Client: How does a binder grip a surface where oily side chains lie among acidic ones? The target is a histidine kinase from Sulfobacillus, possibly just one domain, and the binder is a 91-residue minibinder.

Target sequence: MEFDNVSDAATPHEVIAFAQAIIEGESDRIATLANISALIGQYLPRINWAGFYLFAPGTQEGVLGPFQGQIACTRIALGSGVVGTCAQQGKTIVVPDVDQFPGHIACDKASRSEIVVPIRDNHDVVAVLDVDAPILDRFQAEDQFLLESIAALLSKNWSSMRTF

Starting binder: RVELRIESEDDLDEEERERLQELYERGVEHVREFMRLTQPRPGESEEETEALLERHLDHLFFILQNQIMNAGFSEEIAREALREIRREAAR

Computed backbone of the complex, before any changes:
């Protein structure tokens, strides 16, 4: 089911402006990703999951990072599912119907459509931003623009953020 | 350059003052950006638009307060700086 406490409607540019302020104001990577997940959940209507998978250099799988939503898969292999395919290809994947995506990994049965956006440090995909919705075809050009803009901000600042 | 003036500024050394000045300037830019971005929606009154902007600015000020305090400043100094940010952005 979608989040039930979506805040006031906001334009993509307003959400991006919030994201920029969050990213500029926080040096810790986990805190940043946690608040960005919350921001997306707060302002995007009709979604049921928003969060990150982290792909450490030299590994063949993504590990669940900060998120909003129901319990999710903790590991996703490179090339597997929408998340793993995004990480392997380094390109945004928009899935209008998860049941039509070959090899889809159903971490939440409620999810019907999905968008996954890569985050880069130089040439490497170091994380993906993953957003699911409980309705078909939820993610349109405006949503892709918003999420890619957020991912670009995170990519630009990735190496300057600390991890514990 | 518009210099930040706050009641507690004498508690700050030169490096702290410069760090706070940079956060102030960037904060003003953020507030002005939201003032430009939050435009009237179809069918909304001027009062409704102003209320929406105020709620967005409340959210932004929470973010900016964290930024100032994470830079090592007290809550009191952050509040003083935020008041000046709001005042300057409204000009």
């Amino acid at each position: 089911m979608e989040f039930d406490n979506v805040s006031d409607a906001a334009t993509p540019h307003e959400v991006i402006a919030f994201a920029q302020a969050i990213i500029e104001g926080e040096s810790d990577r986990i805190a940043t990703l946690a608040n960005i997940s919350a921001l997306i959940g707060q302002y995007l209507p009709r979604i049921n999951w928003a969060g990150f998978y982290l792909f450490a250099p030299g590994t063949q799988e993504g590990v669940l990072g900060p998120f909003q939503g129901q319990i999710a898969c903790t590991r996703i292999a490179l090339g597997s599912g929408v998340v793993g395919t995004c990480a392997q290809q380094g390109k945004t994947i928009v899935v209008p119907d998860v049941d039509q995506f070959p090899g889809h990994i159903a971490c939440d049965k409620a999810s019907r459509s999905e968008i996954v956006v890569p985050i880069r440090d130089n040439h490497d995909v170091v994380a993906v931003l993953d957003v699911d919705a409980p309705i078909l075809d939820r993610f349109q050009a405006e949503d892709q623009f918003l999420l890619e803009s957020i991912a670009a901000l995170l990519s630009k600042n990735w190496s300057s953020m600390r991890t514990f | 350059r518009v210099e930040l003036r706050i009641e507690s500024e004498d508690d700050l050394d030169e490096e702290e003052r410069e760090r706070l000045q940079e956060l102030y300037e960037r904060g003003v830019e953020h507030v002005r950006e939201f003032m430009r971005l939050t435009q009237p929606r179809p069918g909304e009154s001027e009062e409704e638009t102003e209320a929406l902007l105020e709620r967005h600015l409340d959210h932004l000020f929470f973010i900016l307060q964290n930024q100032i305090m994470n830079a090592g400043f007290s809550e009191e100094i952050a509040r003083e700086a935020l008041r000046e940010i709001r005042r300057e952005a409204a000009r």

Consultant: It has to cover the nonpolar part without stranding charged groups away from water or a partner. Here the target's F18, A21, I22 and Y43 form a helical patch flanked by D8, E14, E24 and E26, and two binder helices lie against it. All structures and outcomes here come from computation, not measurement. Each round is compared with the reference, the best design up to that point.

Client: Replacements always refer to the binder, then. What do R26→Y, R55→N and I63→G do together?

Consultant: The design ranks far lower, with no reliable bound arrangement. In the reference, R26 on the first helix pairs with the target's E24, while on the second, R55 pairs with D8 and I63 covers A21 and I22. Two charges and a nonpolar side chain vanish at once, so the blame can't be assigned.

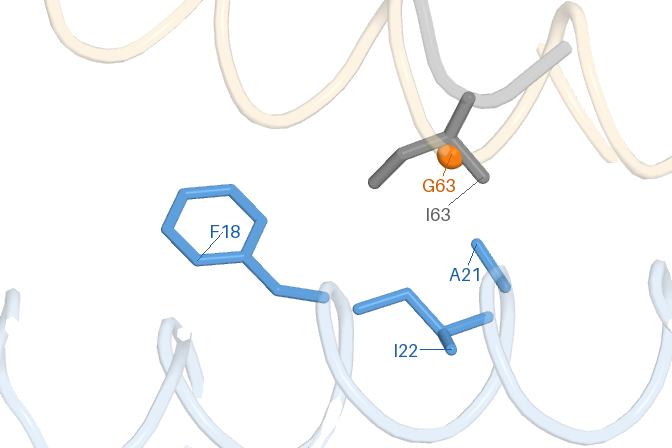
The binder's I63→G near target F18, A21 and I22, with the old side chain gray, the new one orange and target residues blue. Each close-up shows one of several predicted models, with close polar atoms joined by dashes; the text follows the consensus of the predictions, so the two can differ.

Client: And E33→V alone, on the first helix?

Consultant: That is a large predicted loss, and the binder's placement becomes uncertain. E33 only grazes the target's A17, so its contacts don't explain this. Valine favors helices less than glutamate does, which may matter.

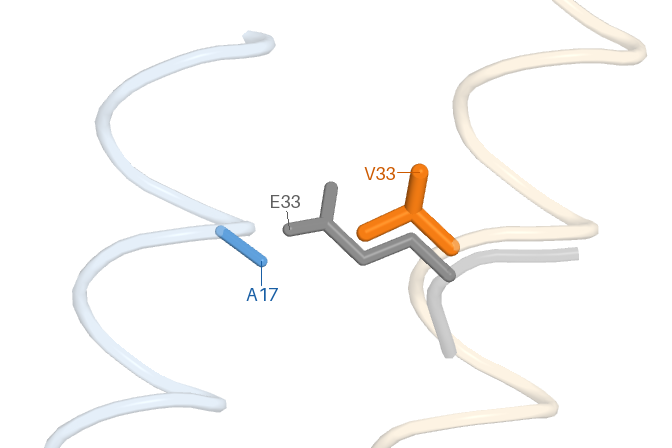
E33→V beside the target's A17.

Client: What about H59→L, on the second helix?

Consultant: It gives a better predicted binder, which becomes the reference. Histidine rests against the target's F18 and Y43 and hydrogen-bonds to Y43. Leucine keeps both contacts without the bond, suggesting that this aromatic patch values a nonpolar neighbor more than a polar partner.

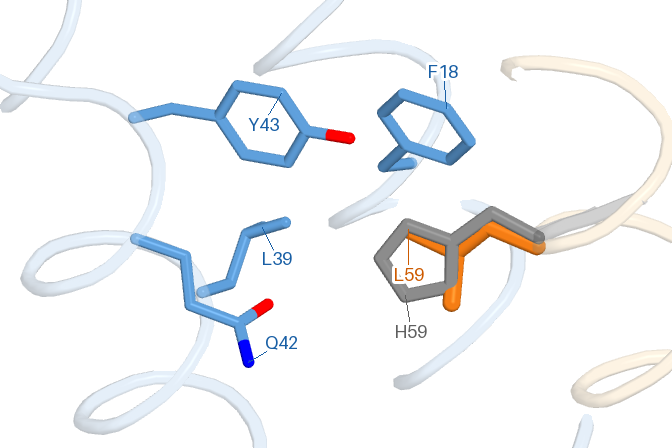
H59→L with target F18, L39, Q42 and Y43.

Client: With L59 in place, how do R26→I, L37→I and L60→Q fare?

Consultant: They are computed to be strongly unfavorable, and no dependable complex emerges. Isoleucine can't form R26's salt bridge to the target's E24. L37, on the first helix, lies against H13 and E14, where a differently branched side chain may fit poorly. L60, on the second, only skims F18 and A21. Any of the three could be responsible.

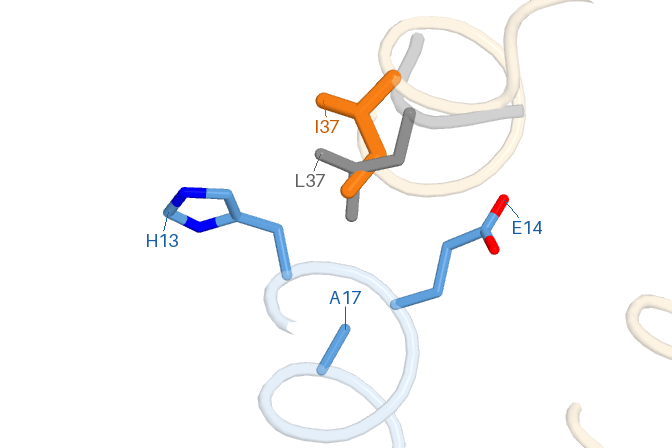
L37→I overlaid on the reference's pose, with target H13, E14 and A17.

Client: Suppose we combine R26→H, L59→Y and Q67→H.

Consultant: The combination ranks lower, despite new contacts. Y59 still meets the target's F18 and Y43, reaches L39 and hydrogen-bonds to Q42. H67, on the second helix, keeps glutamine's contact with G25 and bonds to the backbone of A21 and G25. But H26 has no lasting partner. Losing the E24 salt bridge may outweigh the additions, though this round can't separate them.

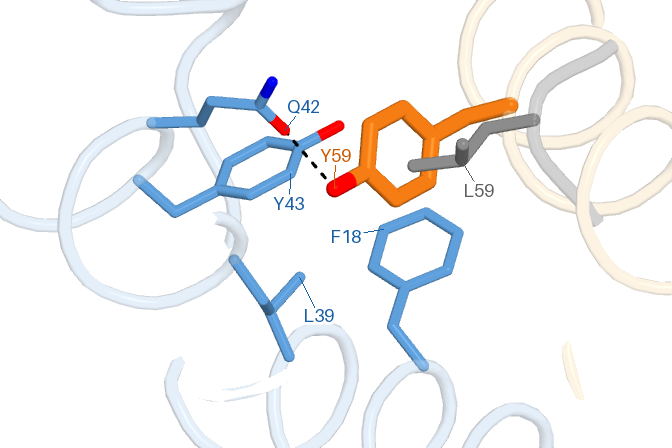
L59→Y among target F18, L39, Q42 and Y43.

Client: What comes of F34→M, E44→M and Q67→N?

Consultant: A predicted gain, and all three are carried into the new reference. On the first helix, M34 keeps phenylalanine's contacts with the target's E14 and F18 but gives up A17. The shorter N67 stays against G25 and adds a hydrogen bond to the backbone of A21. Loop position 44 has no persistent target contact before or after.

Elsewhere, the binder's H30 now meets Q20, H56 meets E14 and I63 meets F18. Flexible methionine may let the helices settle closer, but no single replacement can take the credit.

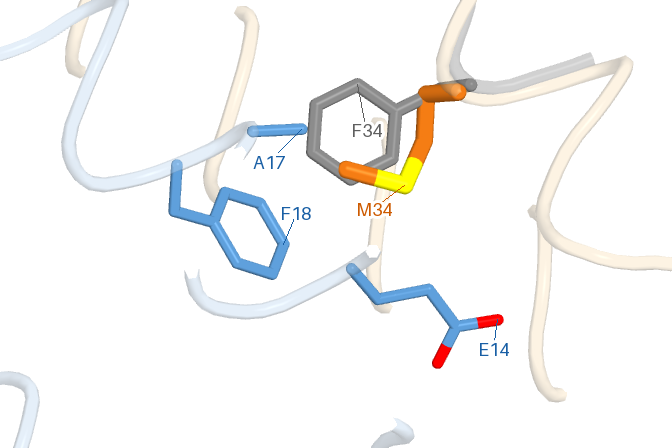
F34→M with target E14, A17 and F18.

Client: How about R26→Y, L37→H and L52→K?

Consultant: That makes a much poorer predicted binder. K52, on the second helix, trades leucine's contact with the target's D8 for a salt bridge to E14 and a bond to the A9 backbone. However, Y26 offers E24 only a neutral hydrogen bond, and H37 leaves H13 and hardly reaches E14. The binder's H30 also loses Q20 and E24, and M34 loses E14. The new ion pair apparently can't make up for a loosened first helix.

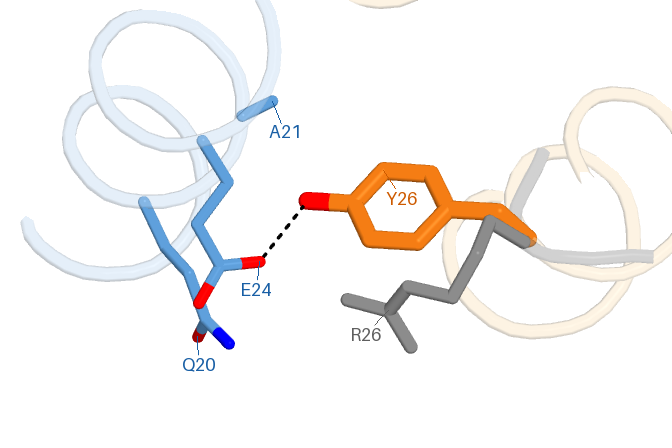
R26→Y near target Q20, A21 and E24.

Client: Does H56→I, on the second helix, make a difference?

Consultant: It is predicted to be harmful. H56 touches the target's F18 and E14 and hydrogen-bonds to the latter. Isoleucine keeps only F18, although the binder's M34 picks up A17. Unlike position 59, this one borders a carboxylate, so it probably needs a side chain that can donate a hydrogen bond.

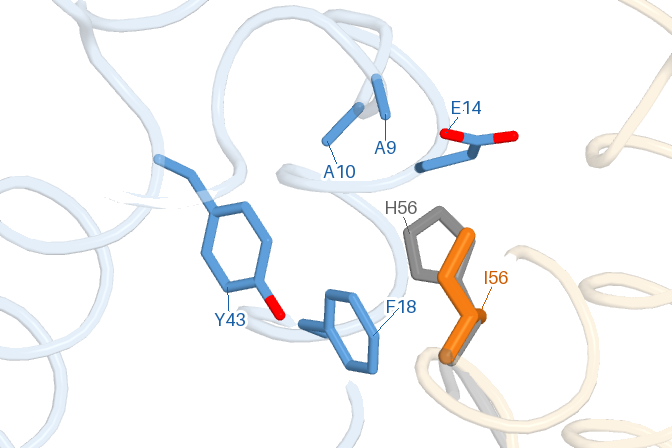
H56→I with target A9, A10, E14, F18 and Y43.

Client: And R26→S with L37→M and L60→A?

Consultant: Together they rank far below the reference. M37 preserves the contacts with the target's H13 and E14, and A60 still brushes F18. The clearest change is at E24, which loses both its salt bridge from position 26 and its hydrogen bond from the binder's H30. That is a plausible cause, though shrinking L60 could also weaken the binder's own packing.

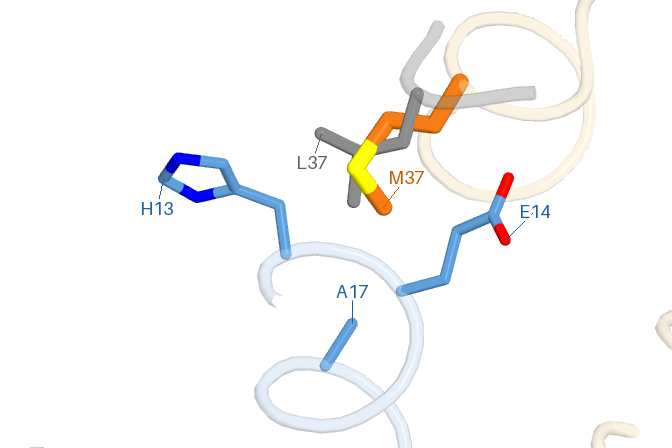
L37→M beside target H13, E14 and A17.

Client: What happens with L59→M?

Consultant: It is predicted to be harmless, with no clear advantage, so leucine stays. Methionine covers the same target residues, F18 and Y43, as one might expect from a nonpolar side chain of similar size.

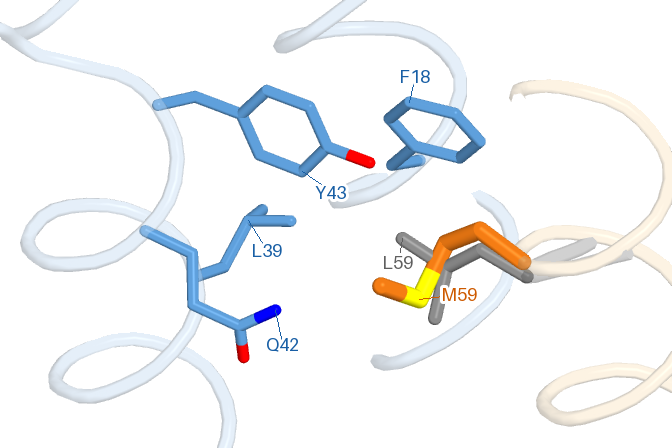
L59→M with target F18, L39, Q42 and Y43.

Client: And I63→F?

Consultant: This one is computed to be unfavorable. Isoleucine spans the target's F18, A21 and I22, whereas phenylalanine touches only I22. Both are hydrophobic, so shape is the likely issue: the flat, rigid ring seems unable to occupy the same space.

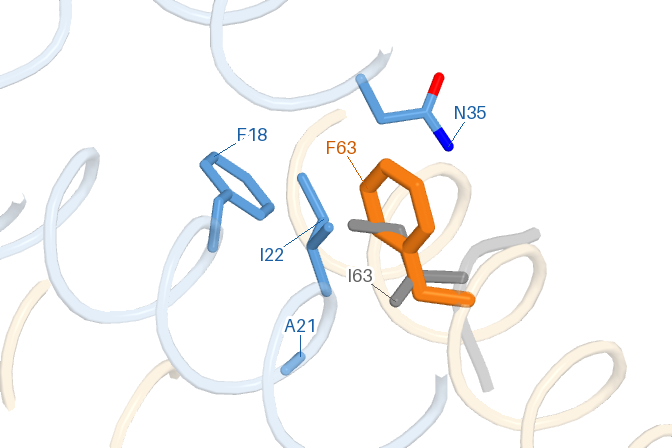
I63→F among target F18, A21, I22 and N35.

Client: How does R55→K compare?

Consultant: It ranks about level, and the reference keeps arginine. R55 lies against the target's D8 and forms a salt bridge with it, while lysine holds no consistent contact. That pairing with a target loop seems to contribute little, perhaps because water competes for it.

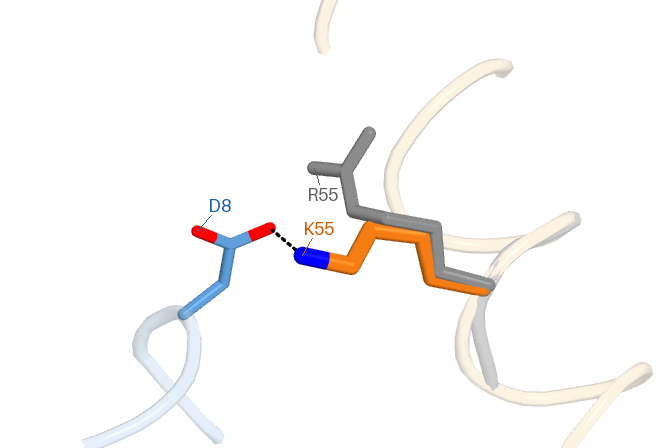
R55→K near the target's D8.

Client: What does L59→F do?

Consultant: There is neither a predicted gain nor a loss to speak of, so L59 remains. The ring keeps the target's F18 and Y43 and extends to L39. This position appears to have room for several nonpolar shapes, without rewarding the extra reach.

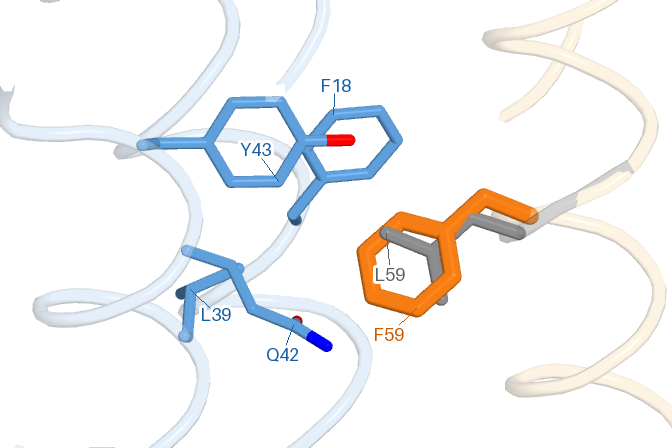
L59→F with target F18, L39, Q42 and Y43.

Client: Consider R26→Y, L37→F and L60→D.

Consultant: The predicted loss is large, and there is no trustworthy pose to inspect. Position 26 gives up its charge opposite the target's E24, a bulky ring replaces the leucine against H13 and E14, and an acid replaces the leucine bordering F18 and A21. Burying aspartate is generally costly, but its share here is unknown.

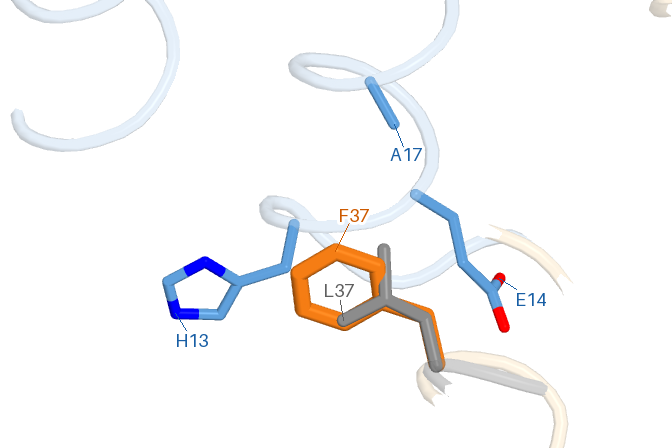
L37→F superimposed on the reference's pose, with target H13, E14 and A17.

Client: What about L37→T, R41→K and I63→W?

Consultant: They are predicted to be very harmful, leaving the docking unresolved. Threonine offers less nonpolar surface to the target's H13 and E14. In the reference, the binder's loop residue R41 forms a salt bridge with E14, which lysine might not reproduce. Tryptophan is even bulkier than the phenylalanine tried at 63, so poor fit against F18, A21 and I22 is one reasonable suspect.

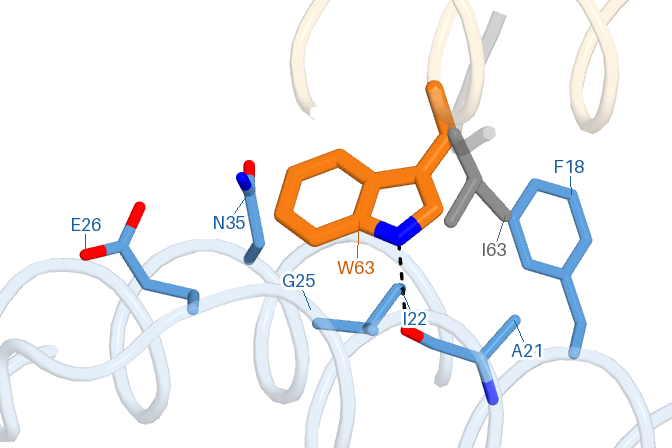
I63→W with target F18, A21, I22, G25, E26 and N35.

Client: And H30→P, R41→M and N70→Q?

Consultant: The result is a far poorer predicted binder. P30 loses histidine's contacts with the target's Q20, A21 and E24, and the binder's R26 lets go of E24 too, perhaps because proline distorts the first helix. M41 drops the salt bridge to E14. On the second helix, Q70 keeps the bond to the G25 backbone but switches from E26 to S27. New bonds from the binder's T38 backbone to E14 and from H56 to the A9 backbone evidently don't compensate.

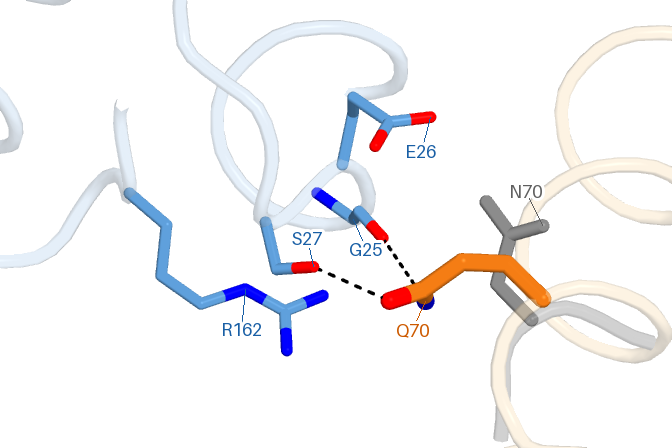
N70→Q near target G25, E26, S27 and R162.

Client: Which design comes out best overall?

Consultant: The one carrying H59→L, F34→M, E44→M and Q67→N. It ranks far higher than the start, and its interface is predicted with confidence.

Final binder: RVELRIESEDDLDEEERERLQELYERGVEHVREMMRLTQPRPGMSEEETEALLERHLDLLFFILQNNIMNAGFSEEIAREALREIRREAAR

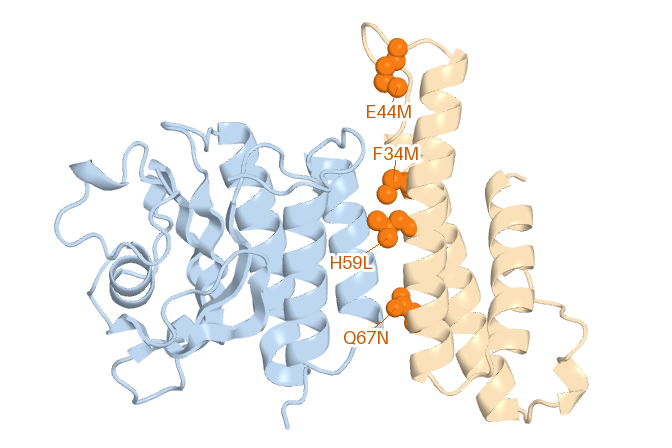
The whole final complex, with the target pale blue, the binder pale orange and side chains that differ from the start as orange spheres.

Client: So what does this target want from a binder?

Consultant: The predictions favor a nonpolar center over the target's F18, A21, I22 and Y43. Binder position 59 takes leucine, methionine or phenylalanine, while 63 prefers isoleucine to phenylalanine. M34 and L37 continue that surface toward H13 and E14.

Around it, they favor polar partners for the target's acids: R26 and H30 for E24, and H56, T38 and R41 for E14, with N67 and N70 bonding to the backbone at A21 and G25. Among these, only H56 is tested alone. Every round replacing R26 or L37 ranks lower, but always with other replacements present. The salt bridge to D8 looks dispensable.

They argue against valine at 33, isoleucine at 56, large rings at 63 and, less directly, proline at 30. Extra contacts are no guarantee of better predicted binding, especially when they come with the loss of E24's partners.